The target is a nucleotidyltransferase domain protein from Bifidobacterium.

Target sequence: MDGVVTFDDVREAASVVAPQHGVSEMYVYGSVARGDNHTDSDVDLIYSMGPGHKATAGTIMGLKDDLERRLGKDVSLISKRALLFNAEHTPSDRLFYNAIRADLKQVL

Starting nanobody, numbered sequentially along its chain: QLQLVESGGGLVQAGGSMRLSCAASRNPSSPIMGWHRQAPGKQRELVAKIEGTSTDYADSVKGRFTISRDNTKNTVYLQMNSLKVEDTAVYYCAAFDPRLGSAYWGQGTQVTVSS

All structures here are computed, and every effect on binding is a judgment drawn from a predicted interface, with nothing measured.

What happens with histidine in place of Phe96, in the nanobody's CDR3 loop? The design is expected to be a much weaker binder than the starting sequence, which remains the template, the best design so far. Phenylalanine rests against the target's Thr56, Ala57 and Ile60, whereas the histidine design has no reliable placement. A smaller, more polar ring probably suits this largely hydrophobic patch poorly.

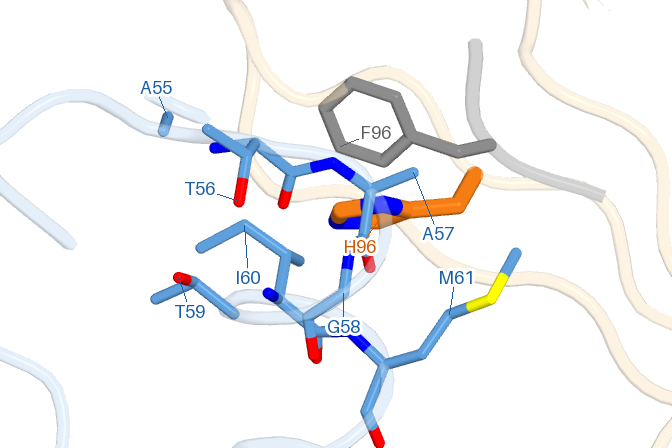
Histidine (orange) in place of Phe96 (gray), overlaid on the template's pose, with target residues Ala55 to Met61 in blue. These views use one predicted model apiece and draw its polar contacts as dashes; the description keeps to bonds found in a majority of the models.

How does the template respond to phenylalanine in place of Ser102, further along CDR3? The modelled interface deteriorates sharply. Serine hydrogen-bonds to the backbone of target Leu77, and after the edit no convincing complex forms. Phenylalanine has no hydroxyl for that bond and may be too bulky to lie so near the target's main chain.

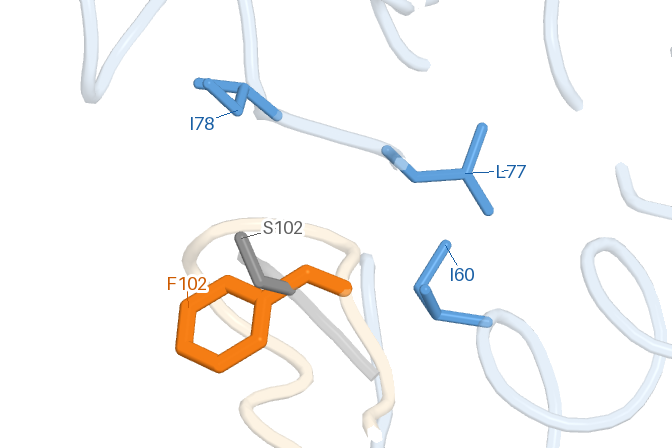
Phenylalanine in place of Ser102, overlaid on the template's pose beside target Ile60, Leu77 and Ile78.

What about arginine in place of Leu100, in the same loop? This edit is predicted to be advantageous, and the design becomes the template. Position 100 keeps its backbone-to-backbone hydrogen bond with target Ser79, while the neighbouring binder residue Arg99 gains a backbone hydrogen bond to target Asn86. A long polar side chain may settle the loop against this polar region better than leucine does.

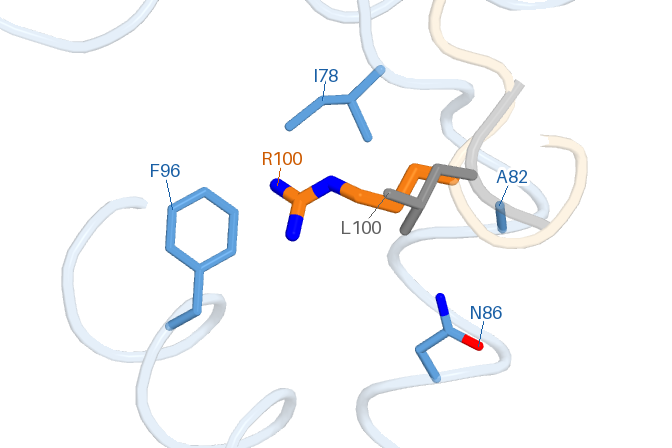
Arginine in place of Leu100, with the target's Ile78, Ala82, Asn86 and its own Phe96.

How does leucine fare in place of the binder's Phe96? It is predicted to be severely damaging. The ring's contacts with target Thr56, Ala57 and Ile60 give way to an uncertain binding position. Since leucine is also hydrophobic, the patch seems to need phenylalanine's size or flat shape as well.

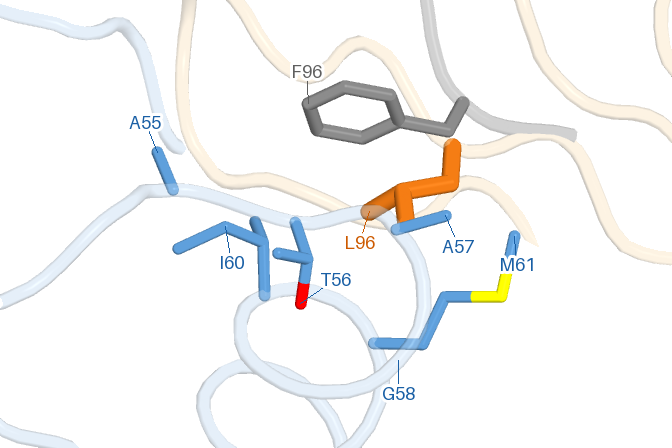
Leucine in place of Phe96, superimposed on the template's pose near target Thr56, Ala57 and Ile60.

What does tryptophan in place of Ala103 do to CDR3? The design is expected to be a far weaker binder. Alanine's methyl group tucks against Ile60 and Met61 on a target helix, but with tryptophan the nanobody cannot be positioned with confidence. The large double ring probably has no room there.

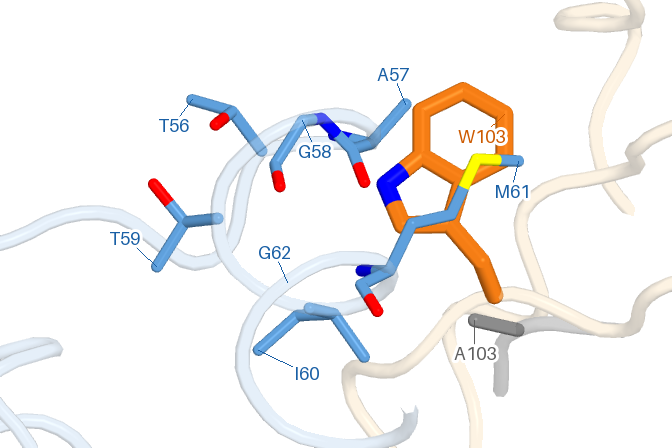
Tryptophan in place of Ala103, laid onto the template's pose with target residues Thr56 to Gly62.

What follows from reversing a CDR3 charge, with aspartate in place of Arg99? The modelled interface deteriorates greatly. In this template, Arg99 hydrogen-bonds through its backbone to target Asn86 and forms a salt bridge with target Asp93. The new design finds no dependable pose, plausibly because its aspartate brings a negative charge close to that of Asp93.

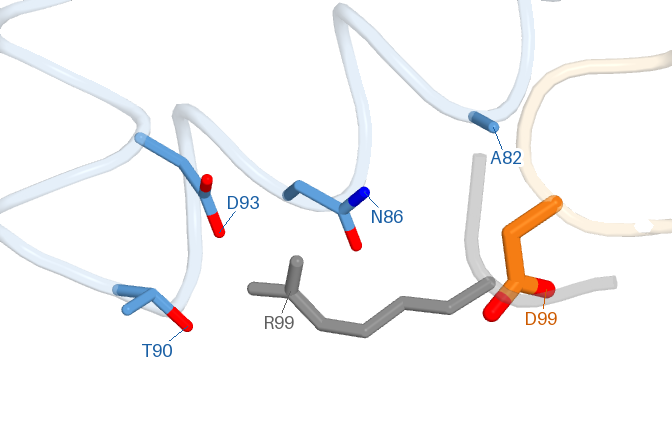
Aspartate in place of Arg99, overlaid on the template's pose with target Ala82, Asn86, Thr90 and Asp93.

Over in CDR1, what is the effect of valine in place of Pro28? The modelled interface improves, and Val28 joins Arg100 in the template. Neither proline nor valine touches the target consistently, so contacts do not explain the gain. Releasing proline's constraint on the backbone might let the loop adopt a more suitable shape.

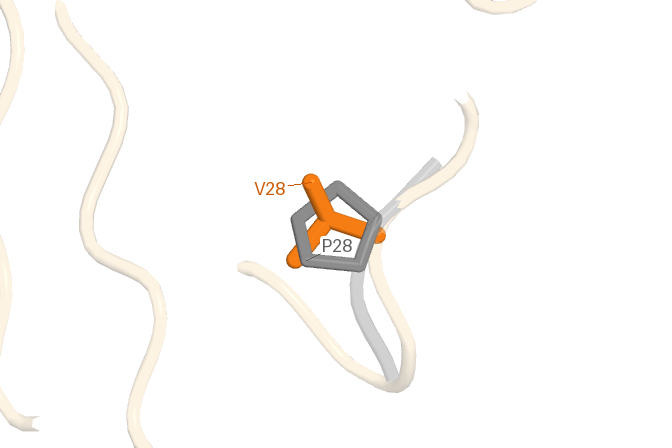
Valine in place of Pro28, with no target residue near enough to draw.

And aspartate in place of Pro31, also in CDR1? This design is expected to be a stronger binder, so the template now carries Val28, Asp31 and Arg100. Position 31 makes no lasting contact with the target before or after the edit. An indirect effect is conceivable, since the binder's adjacent Ile32 lies against target Ala57, but the cause is unresolved.

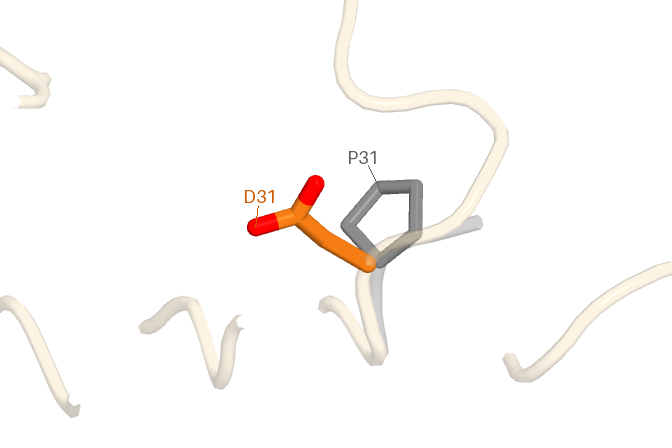
Aspartate in place of Pro31, with no target residue in drawing range.

Back in CDR3, how does glutamine do in place of Arg100? It is predicted to be tolerated, with no clear gain, and the template keeps arginine. Here Arg100 makes a salt bridge with target Asp93 as well as its backbone bond to target Ser79. Glutamine retains only the backbone bond, which suggests that the salt bridge is dispensable.

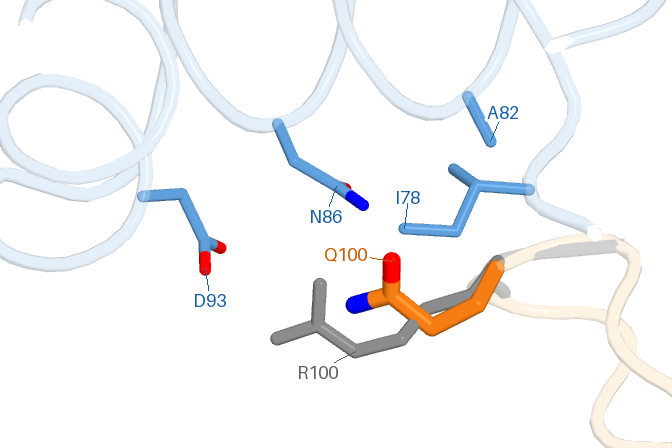
Glutamine in place of Arg100, with target Ile78, Ala82, Asn86 and Asp93.

What comes of threonine in place of the binder's Ala103? The edit is predicted to be highly damaging. Where alanine nestles against target Ile60 and Met61, threonine leaves the binding arrangement unsettled. It is only modestly larger, so the fit appears tight, and a hydroxyl among hydrophobic side chains may add to the cost.

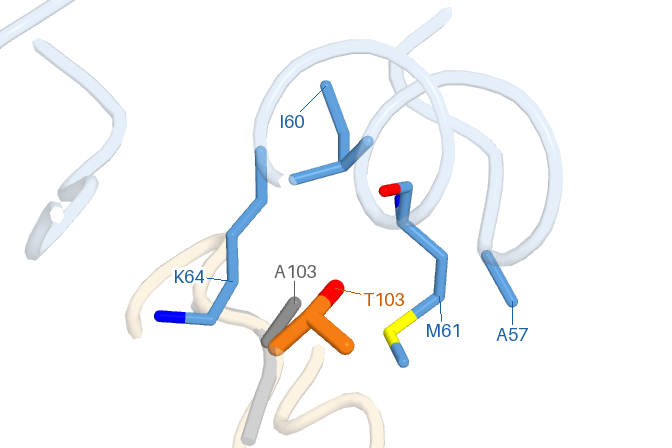
Threonine in place of Ala103, superimposed on the template's pose with target Ala57, Ile60, Met61 and Lys64.

How does a design with tyrosine in place of Arg99 compare? The modelled interface is about as good as before, and the template stays. Arginine's only steady contact in this template is the backbone bond to target Asn86. Tyrosine keeps it, leans on target Asn86 and Asp93, and hydrogen-bonds to target Thr90 and Asp93. Extra contacts, then, need not mean stronger predicted binding.

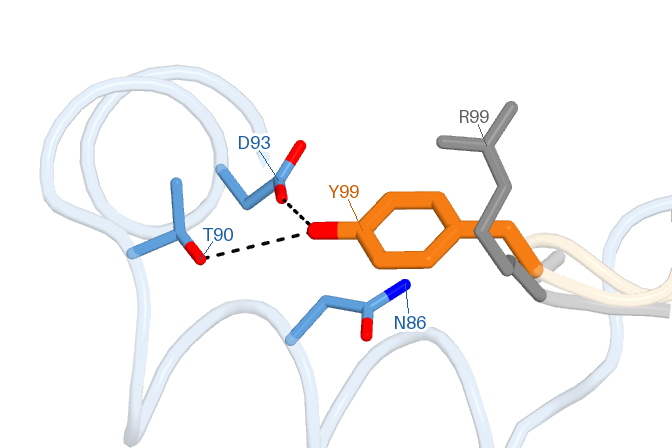
Tyrosine in place of Arg99, with target Asn86, Thr90 and Asp93.

What if CDR1 carries aspartate in place of Ser30? The design is expected to bind about as well as the template, and the edit is not carried forward. Neither residue engages the target steadily, so the added charge probably has little to attract or repel across the interface.

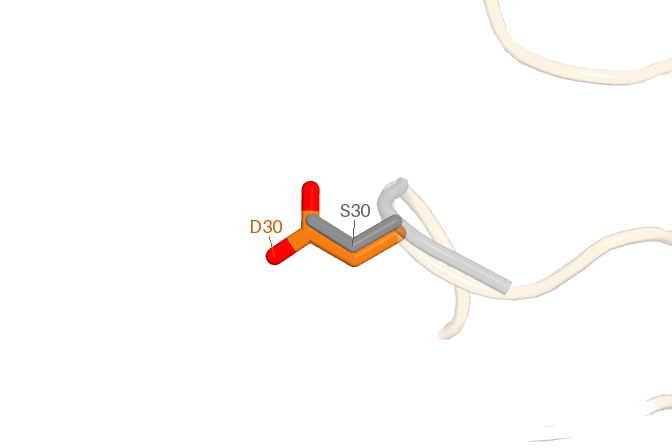
Aspartate in place of Ser30, with no target residue close enough to show.

What is the result of lysine in place of the binder's Phe96? The modelled interface deteriorates severely. No trustworthy pose replaces the one in which the ring covers target Thr56, Ala57 and Ile60. Lysine is flexible and charged at its tip, and together with histidine and leucine it points to a need for a broad, nonpolar ring.

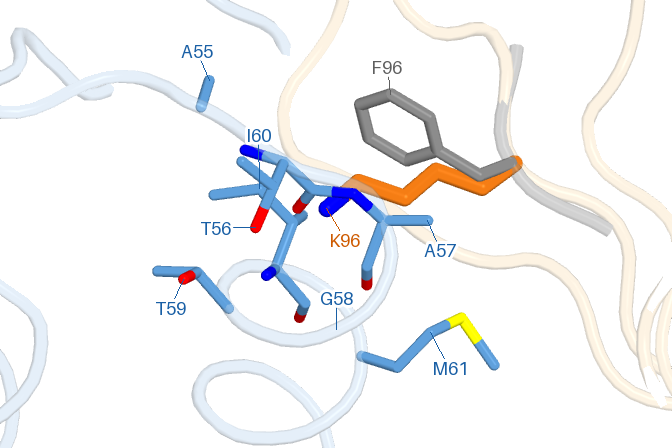
Lysine in place of Phe96, laid onto the template's pose with target residues Ala55 to Met61.

How does CDR3 take tryptophan in place of Gly101? This design is expected to be a much weaker binder. Glycine's backbone hydrogen-bonds to Tyr47 on a target strand, while the tryptophan design has no well-defined binding mode. A large side chain could prevent that close approach or distort the loop.

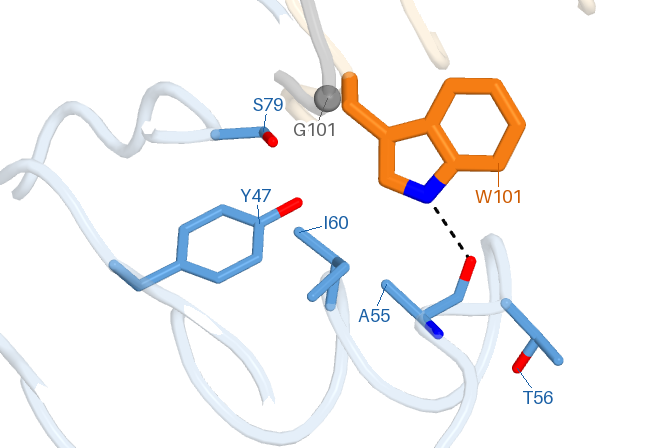
Tryptophan in place of Gly101, with target Tyr47, Ala55, Thr56, Ile60 and Ser79.

What about a smaller residue there, threonine in place of Gly101? It too is predicted to be very damaging. The complex again becomes uncertain, and with it the bond to target Tyr47. Either there is little room for a side chain, or the loop needs a backbone conformation that glycine adopts most easily.

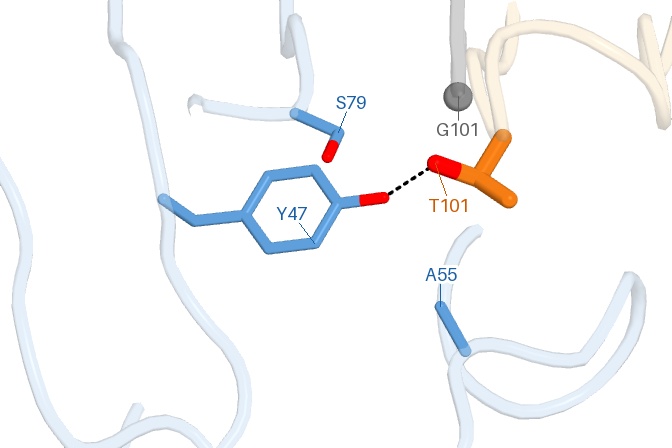
Threonine in place of Gly101, with target Tyr47, Ala55 and Ser79.

With Val28 and Asp31 now in the template, how does leucine in place of Phe96 fare? Once more the design is expected to be a far weaker binder. Phenylalanine still lies against target Thr56, Ala57 and Ile60, and leucine still yields no reliable placement. The CDR1 edits apparently cannot compensate for losing the ring.

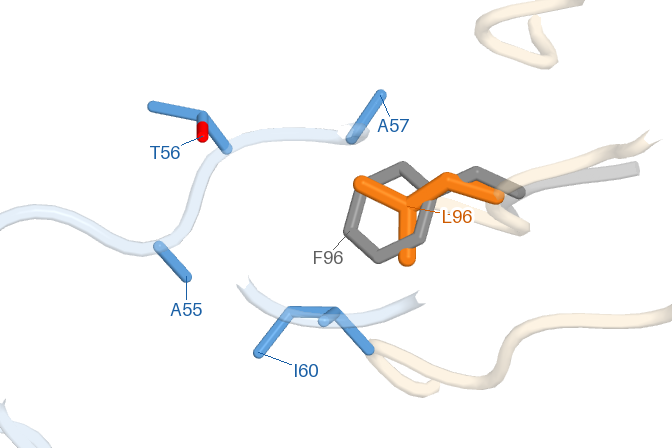
Leucine in place of Phe96, with target Ala55, Thr56, Ala57 and Ile60.

What happens with glutamate in place of the binder's Ala103? The modelled interface deteriorates drastically. Alanine's close fit against target Ile60 and Met61 gives way to a poorly determined complex, even though target Lys64 offers an opposite charge nearby. Tryptophan, threonine and glutamate differ in chemistry but are all larger than alanine, making lack of space the simplest explanation.

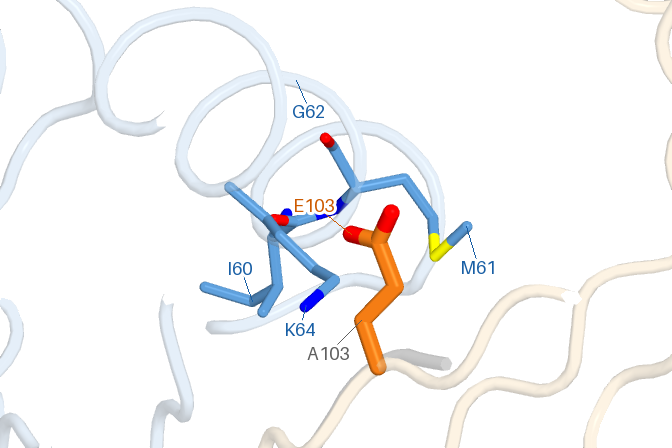
Glutamate in place of Ala103, overlaid on the template's pose with target Ile60, Met61, Gly62 and Lys64.

How does the nanobody respond to threonine in place of Arg99? The edit is predicted to be tolerated, roughly matching the template, which is retained. The backbone hydrogen bond to target Asn86 persists, as it does with tyrosine. Aspartate's effect here therefore more likely comes from adding a negative charge than from removing arginine.

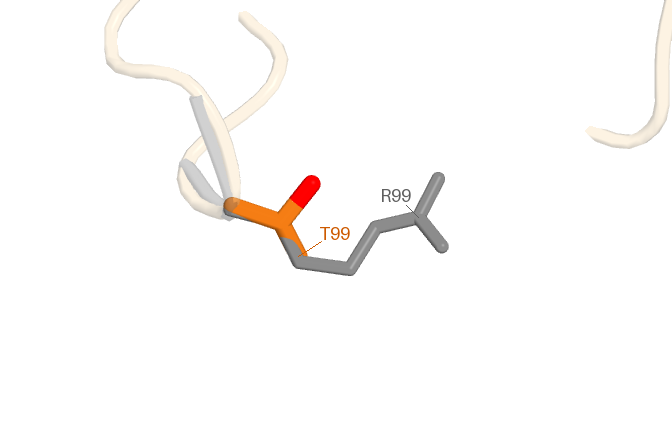
Threonine in place of Arg99, with no target residue near enough to be drawn.

What does threonine in place of Ala95 do at the base of CDR3? The design is expected to be a weaker binder, though the loss is smaller than with the edits at neighbouring Phe96. Both alanine and threonine only graze target Met61, so the contacts offer no explanation. A branched side chain might disturb how the loop is seated.

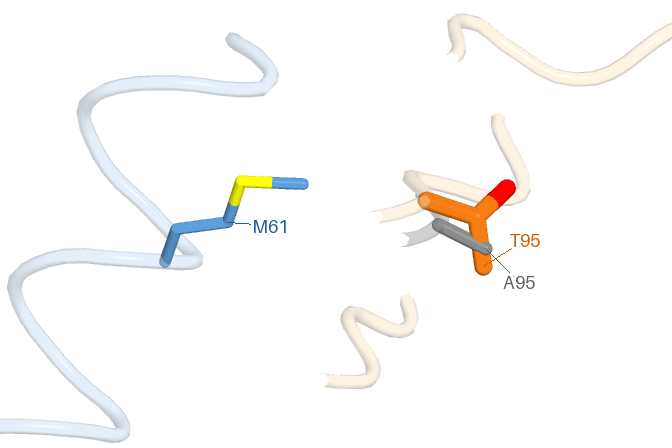
Threonine in place of Ala95, with target Met61.

The best design overall has valine in place of Pro28, aspartate in place of Pro31 and arginine in place of Leu100. It is expected to be a much stronger binder than the starting nanobody, and its interface is modelled with confidence.

Its sequence is: QLQLVESGGGLVQAGGSMRLSCAASRNVSSDIMGWHRQAPGKQRELVAKIEGTSTDYADSVKGRFTISRDNTKNTVYLQMNSLKVEDTAVYYCAAFDPRRGSAYWGQGTQVTVSS

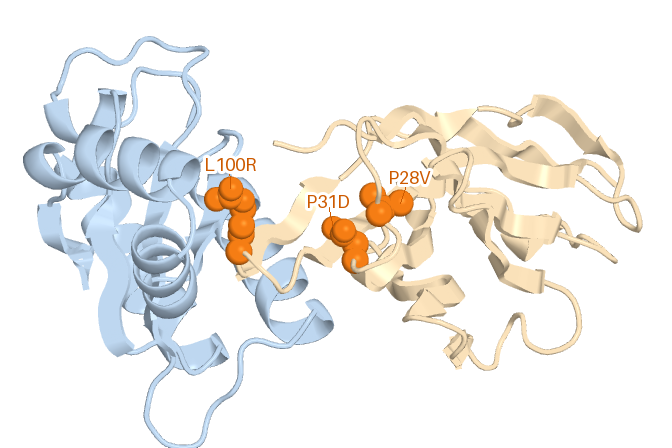
The whole final complex, with the target pale blue, the binder pale orange and the side chains that differ from the start as orange spheres.

Against this target, the predictions favor a binder whose CDR3 fits closely against the helix bearing target Ala57, Ile60 and Met61 while hydrogen-bonding to the nearby strands. On the binder, that means phenylalanine's nonpolar ring at 96, a small alanine at 103, glycine at 101 to approach target Tyr47, and serine at 102 to bond with the backbone of target Leu77. In the best design, binder Ile32 also touches target Ala57, binder Arg44 forms a salt bridge with target Asp65, and binder Trp105 rests on target Met61 and Lys64, although no edit tests their importance.

Binder positions 99 and 100 reach target Asn86 and Ser79 through the backbone and allow more choice. Arginine, tyrosine and threonine are predicted to serve about equally at 99. At 100, long polar side chains are favored, with arginine ahead of leucine and glutamine comparable to arginine. In CDR1, the predictions prefer Val28 and Asp31 to the prolines, for reasons that direct contacts do not reveal.

The predictions argue against trading away the binder's Phe96, even for hydrophobic leucine, and against enlarging its Gly101 or Ala103. They also disfavor a bulky ring at 102, aspartate at 99 near target Asp93 and, less severely, threonine at 95.